Mutating a minibinder against a MarR family regulator

The target was a MarR family transcriptional regulator from the Terrabacteria group.

Target sequence: MLTVLPARTARDLAADSGLSAPDYEVLSTLSERDGRRRALKDLAAKMEWSRSRLSHHIDRMEVRDLVERHPDPSDARGCVIGLTDHGFEILEQAAPHHVRSVRRRLVDHLTSDELRVLERISSRIADLPDA

Starting binder: GAEKLRELAAEAFAKIDKAEAEGTEEAFNEALLAFLDFAKNLYEWLQALFAIEEEEEEELTEEQEAERRELMKLFREANNRMKRLERRQQRRQQ

Predicted complex (target, then binder):
Amino acid sequence: MLTVLPARTARDLAADSGLSAPDYEVLSTLSERDGRRRALKDLAAKMEWSRSRLSHHIDRMEVRDLVERHPDPSDARGCVIGLTDHGFEILEQAAPHHVRSVRRRLVDHLTSDELRVLERISSRIADLPDA
Amino acid sequence: GAEKLRELAAEAFAKIDKAEAEGTEEAFNEALLAFLDFAKNLYEWLQALFAIEEEEEEELTEEQEAERRELMKLFREANNRMKRLERRQQRRQQ
Repeated sequence: MLTVLPARTARDLAADSGLSAPDYEVLSTLSERDGRRRALKDLAAKMEWSRSRLSHHIDRMEVRDLVERHPDPSDARGCVIGLTDHGFEILEQAAPHHVRSVRRRLVDHLTSDELRVLERISSRIADLPDA
Repeated sequence: GAEKLRELAAEAFAKIDKAEAEGTEEAFNEALLAFLDFAKNLYEWLQALFAIEEEEEEELTEEQEAERRELMKLFREANNRMKRLERRQQRRQQ
């Protein structure tokens, strides 16, 4: 149940969101950090893209107000890419947040033993055919 | 093309200048509409430009990169000024 639901929900949300896979990866990567920011060079390295290719993609995202560029205080020639409020809202709509939120709430209320049991049950459910 | 985008940017900056000077809601709305027209056309131009790069797996020419940098610089300036104007408008309406 828990494992199967995230996979189906994620595909449905991605299909409905209007985000490309690269859009989603940029937004989700930025959301992993407290400041919602990451140096362009570090983001390119994580995505295994050249800095030029990523910079071009960021231009398109910037015009859609999904991200913004900031000066890099540690590198005058570099920039830092930040997530806008609008970019975060779009990411929330696209992300499989429904199932992740349910898992987080369950984890907060379960003991370690209960979590191990739940993981075992979820693995069995994920192996079942779709009904 | 790029020349149309330069014209749209000039129109947006003229209205942004006016909105900054006058501070009225009407001038802000005119600036916002011109800025959005520039942004929409820039996005379409970028899509066309990068479609060639992605399909051919080739880097843009130096001329194409220079045009891209120029137009994005104009966009960032306009966008920053529009965001400041928007914050100013919100404070007045409170």

None of these binders was made or assayed; every structure and binding effect is a computed prediction.

1. The first variant carried L42I and E53H. Binder L42 had packed against target V63, and binder E53 had hydrogen-bonded to target H56. Predicted association was disfavored relative to the starting design, which remained our reference. With no reliable placement of the binder, we could not tell whether the reshaped side chain or the missing carboxylate was responsible.

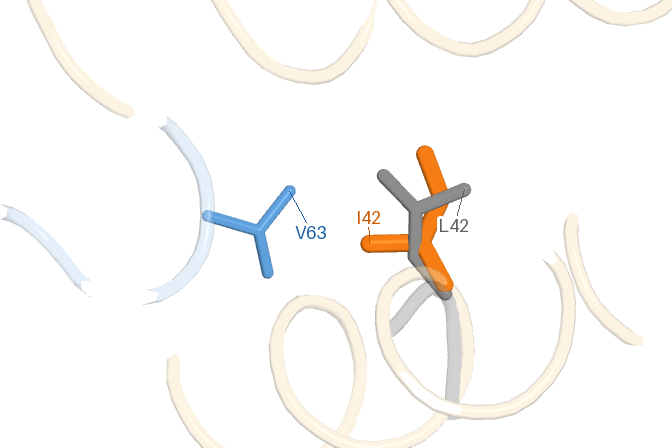
L42I near target V63, overlaid on the reference pose, with the old side chain gray, the new one orange and the target blue. Throughout, dashed lines are the polar contacts of just the one model drawn; some don't hold up in repeat predictions, and the text doesn't count them.

2. Next came F50Q and N80K. Binder F50 had rested on target H56 and R60, while N80 had no lasting contact. Here we saw much tighter predicted binding, and this became the reference. Q50 still lay against target R60 and now hydrogen-bonded to it too. Binder R68 gained a hydrogen bond to target H56, while binder Q47 and E54 let go of target R60. An amide may suit that arginine better than a phenyl ring does, though K80, which made no steady contact, could also have contributed.

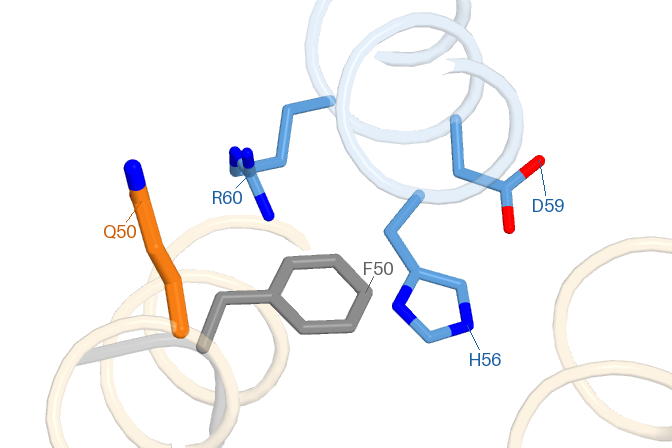
F50Q beside target H56, D59 and R60.

3. L46A and E65A shortened a leucine that lay across target D59 and R60 and a glutamate that hydrogen-bonded to target H56. The modelled complex formed far less readily, and the reference stayed. No trustworthy pose emerged. Alanine would probably leave a gap at one site and could not accept the bond at the other.

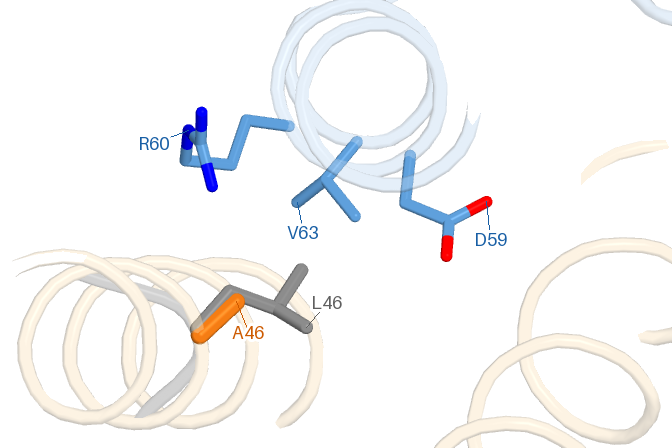
L46A overlaid near target D59, R60 and V63.

4. L46I altered the same leucine, together with R68Y. Binder R68 had packed against and hydrogen-bonded to target H56 and formed a salt bridge with target D59, despite the like charge of target R69 nearby. The computed verdict was strongly detrimental, with no dependable pose. Tyrosine cannot make that salt bridge, and isoleucine's branch may have fitted poorly.

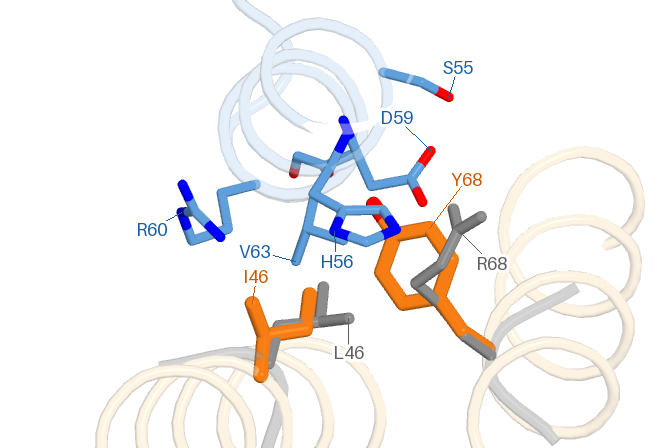
R68Y and L46I overlaid near target H56, D59 and R60.

5. E53K and R68Q replaced two binder residues that hydrogen-bonded to target H56. Predicted association was heavily disfavored relative to the reference. The binder's position was uncertain, but losing an acceptor for the histidine and a charged partner for target D59 offered a plausible reason.

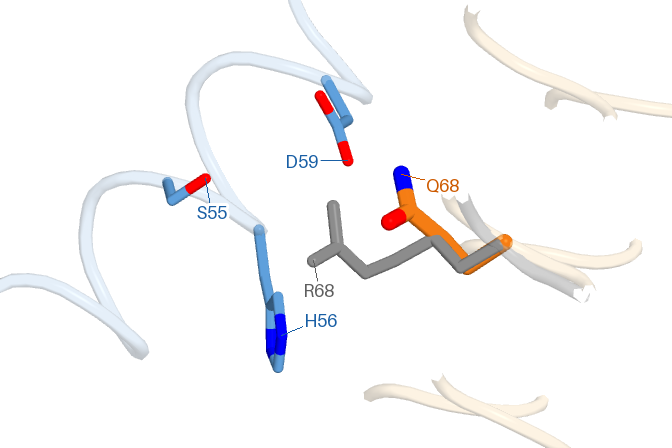
R68Q overlaid near target H56 and D59.

6. We turned to N79H and K83E. Binder N79 had no stable contact, and K83 had formed a salt bridge with target D65, in a loop. Predicted binding was much looser. H79 only grazed target D65, E83 found no partner, and binder R76 packed on target E62 while binder F75 left it. Reversing the charge beside an aspartate was the likelier cause.

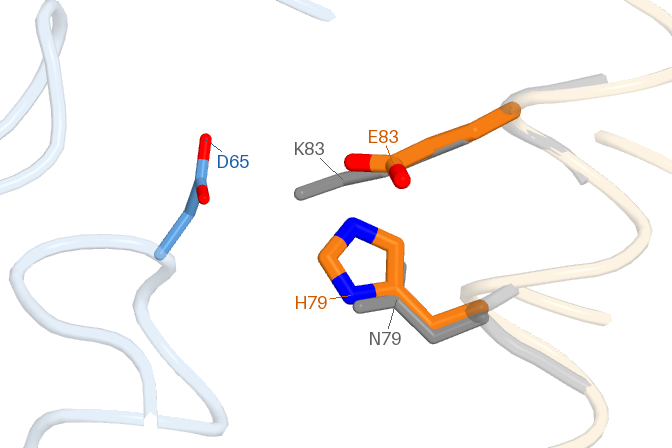
K83E and N79H near target D65.

7. A51E changed a residue without steady target contact, and K83R replaced the lysine paired with target D65. In the model, the complex formed far less readily. Yet R83 bridged both target D65 and E68, binder R76 added packing on target E62, and E51 made no lasting contact. These contacts did not explain the loss.

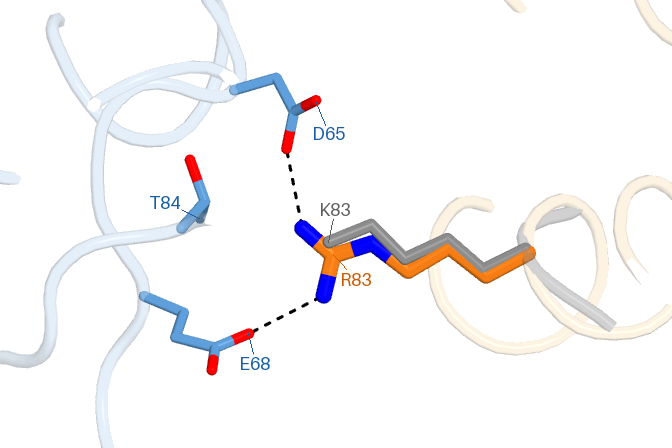
K83R beside target D65, E68 and T84.

8. L46Q and R68Q put glutamine in place of the leucine on target D59 and R60 and the arginine on target H56 and D59. The predicted effect was detrimental. The binder shifted: Q46 packed only on target R60, and Q68 merely brushed target H56 and D59. Weakening both holds on that aspartate probably mattered.

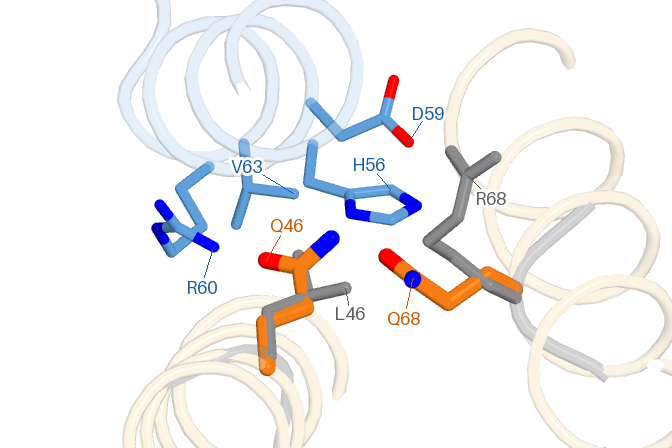
L46Q and R68Q near target H56, D59 and R60.

9. E53R and K83Y replaced a hydrogen-bond partner of target H56 and the salt-bridge partner of target D65. Computed association fell far below that of the reference, and no pose was credible. Arginine cannot accept a hydrogen bond as glutamate does, and tyrosine lacks lysine's charge, so either could have been responsible.

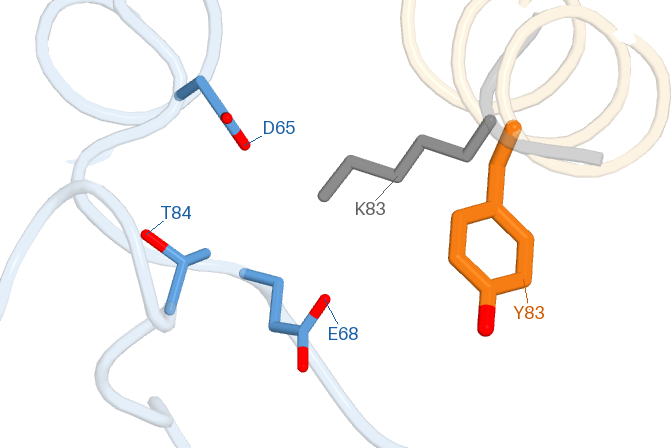
K83Y overlaid near target D65, E68 and T84.

10. R68H came with M72K. Binder R68 had engaged target H56 and D59, and M72 had spread over target D59, E62 and V63. We saw much looser predicted binding, without a settled pose. Lysine might seem a natural partner for two acids, but methionine's nonpolar packing may have mattered more. Alternatively, the shorter, largely neutral histidine may have failed to replace arginine.

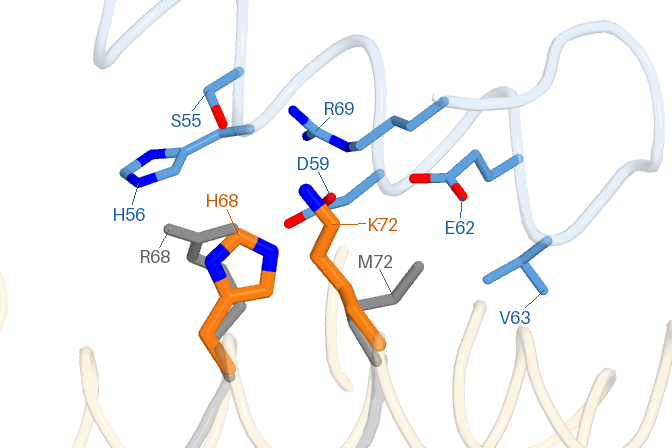
M72K and R68H overlaid near target H56, D59, E62 and V63.

11. L42M and K83H changed the residues touching target V63 and D65, respectively. The complex was predicted to form far less readily. The binder moved, with M42 still on target V63 but H83 lacking a steady partner. Binder R76 took over packing on target E62 from binder F75. The lost salt bridge was a reasonable suspect, although keeping one had not sufficed in the variant with K83R.

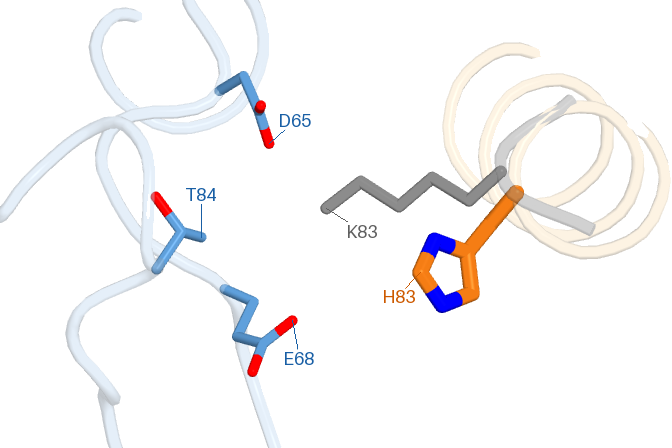
K83H near target D65, E68 and T84.

12. E53R and E65Q replaced both binder glutamates that hydrogen-bonded to target H56. The modelled result was severely detrimental, and the binder could not be placed reliably. Glutamine can still accept hydrogen bonds, so the histidine may have favored negative charge, or R53 alone may have been disruptive.

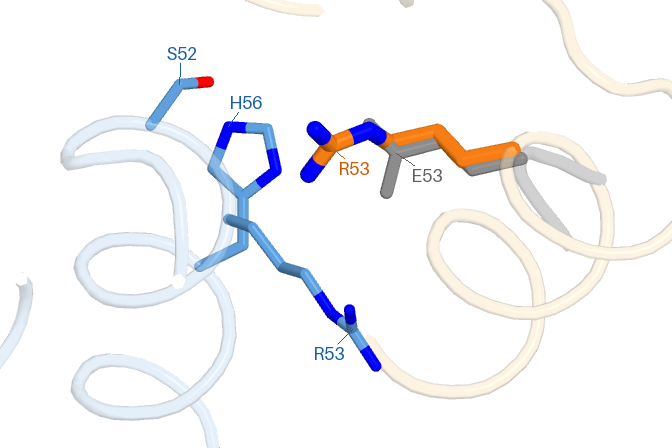
E53R overlaid near target S52, R53 and H56.

13. Y43L and L46E changed a tyrosine lying on target R60 and R64 and the leucine on target D59 and R60. Predicted association was strongly disfavored against the reference. L43 retained both contacts, and binder R76 added packing on target E62. E46 still touched target R60 but brought its negative charge close to target D59, making repulsion a likely contributor.

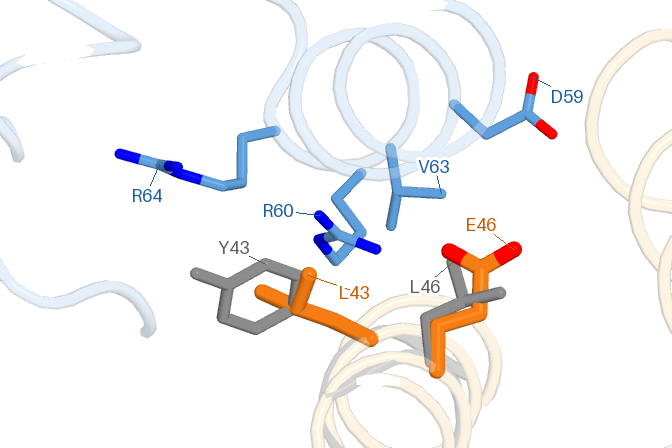
Y43L and L46E beside target D59, R60 and R64.

14. With E53L and E65N, we revisited the two glutamates on target H56. Binding was expected to be much looser, and no convincing pose appeared. Leucine's side chain cannot hydrogen-bond and asparagine has less reach, which again suggested that the histidine favored its acidic partners.

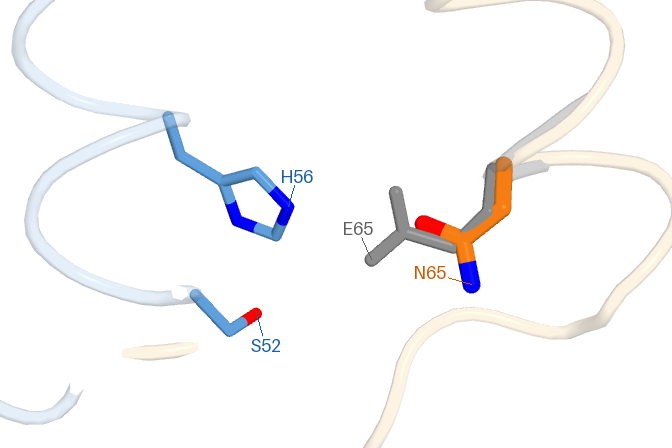
E65N overlaid near target S52 and H56.

15. E53K was paired with R76L. Binder E53 had bonded to target H56, while R76 had bridged target D59 and E62, close to the positive target R69. The computed complex formed far less readily, in no dependable arrangement. Relieving that repulsion probably could not repay two salt bridges, though E53K might have been enough to cause the loss.

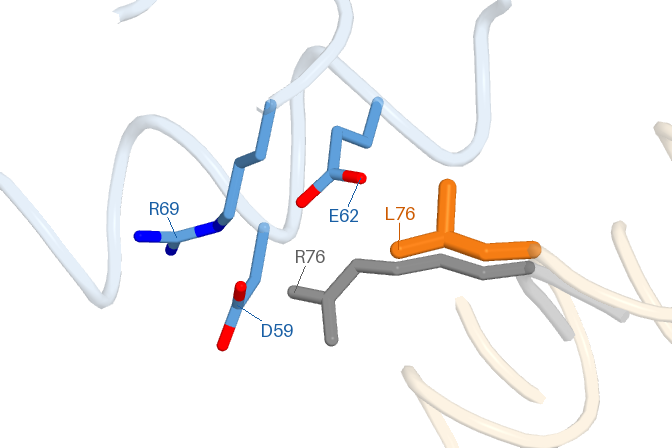
R76L overlaid near target D59, E62 and R69.

16. A39D and F75V changed an alanine that skimmed target V63 and a phenylalanine that covered target E62 and V63. The predicted verdict was detrimental. In a shifted pose, D39 packed on target V63, while V75 scarcely reached it. A charged aspartate was probably poor compensation for an aromatic ring over this nonpolar spot.

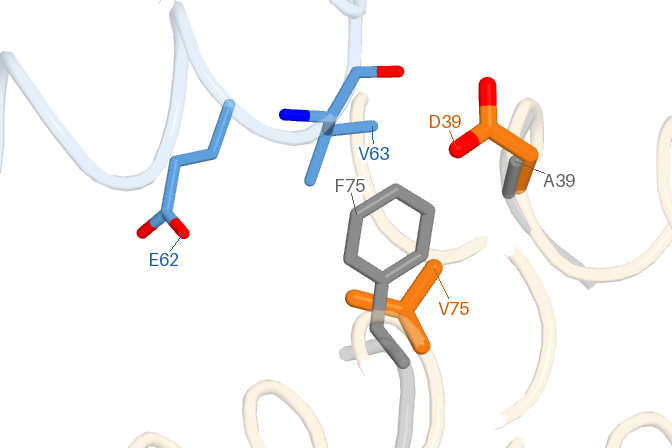
A39D and F75V near target E62 and V63.

17. L33D and E86Q altered two binder residues with no sustained target contact. Predicted association was favored over the reference, and both mutations were kept. Neither new side chain engaged the target steadily, so direct contacts did not account for the gain.

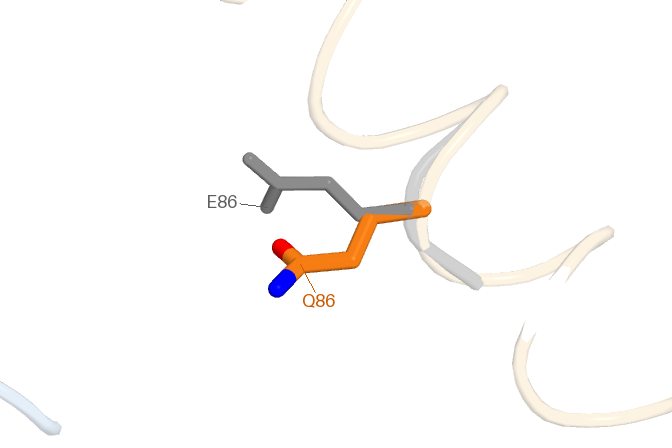
E86Q, with no target residue close enough to be drawn.

The best design overall was variant 17, carrying L33D, F50Q, N80K and E86Q. It had a confidently modelled interface and was predicted to bind far better than the start.

Final binder: GAEKLRELAAEAFAKIDKAEAEGTEEAFNEALDAFLDFAKNLYEWLQALQAIEEEEEEELTEEQEAERRELMKLFREANKRMKRLQRRQQRRQQ

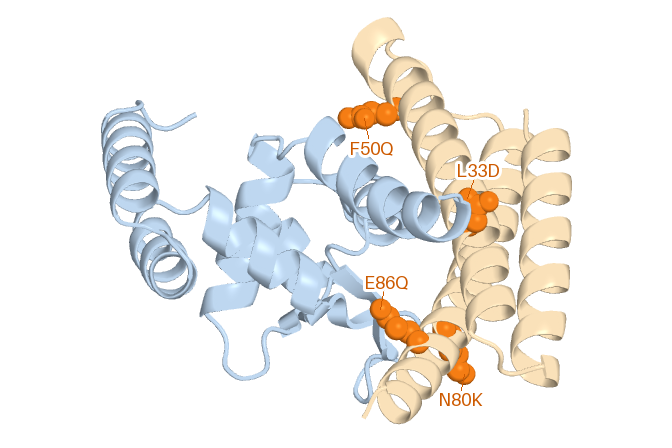
The whole final complex, with the target pale blue, the binder pale orange and the mutated side chains as orange spheres.

So what did this target want? Mutations always came in pairs, so preferences at single positions remained inferences. The predictions favored a binder laying its second and third helices against the target helix running from H56 to R64. Packing came from large, uncharged binder side chains: L42, M72 and F75 around target V63, L46 across target D59 and R60, and Y43 on target R60 and R64.

Around that core, the predictions favored matched polar partners. Binder Q50 offered an amide to target R60, and binder E53 and E65 offered carboxylates to target H56. Binder R68 engaged target H56 and D59, binder R76 bridged target D59 and E62, and binder K83 reached target D65 and E68 in the final model.

The predictions argued against shrinking the packing residues, placing acids beside target D59 or D65, and stripping the charges around target H56. Even conservative swaps deserved caution: variants containing L42I, L46I or K83R all had weaker predicted binding, the last despite an extra salt bridge.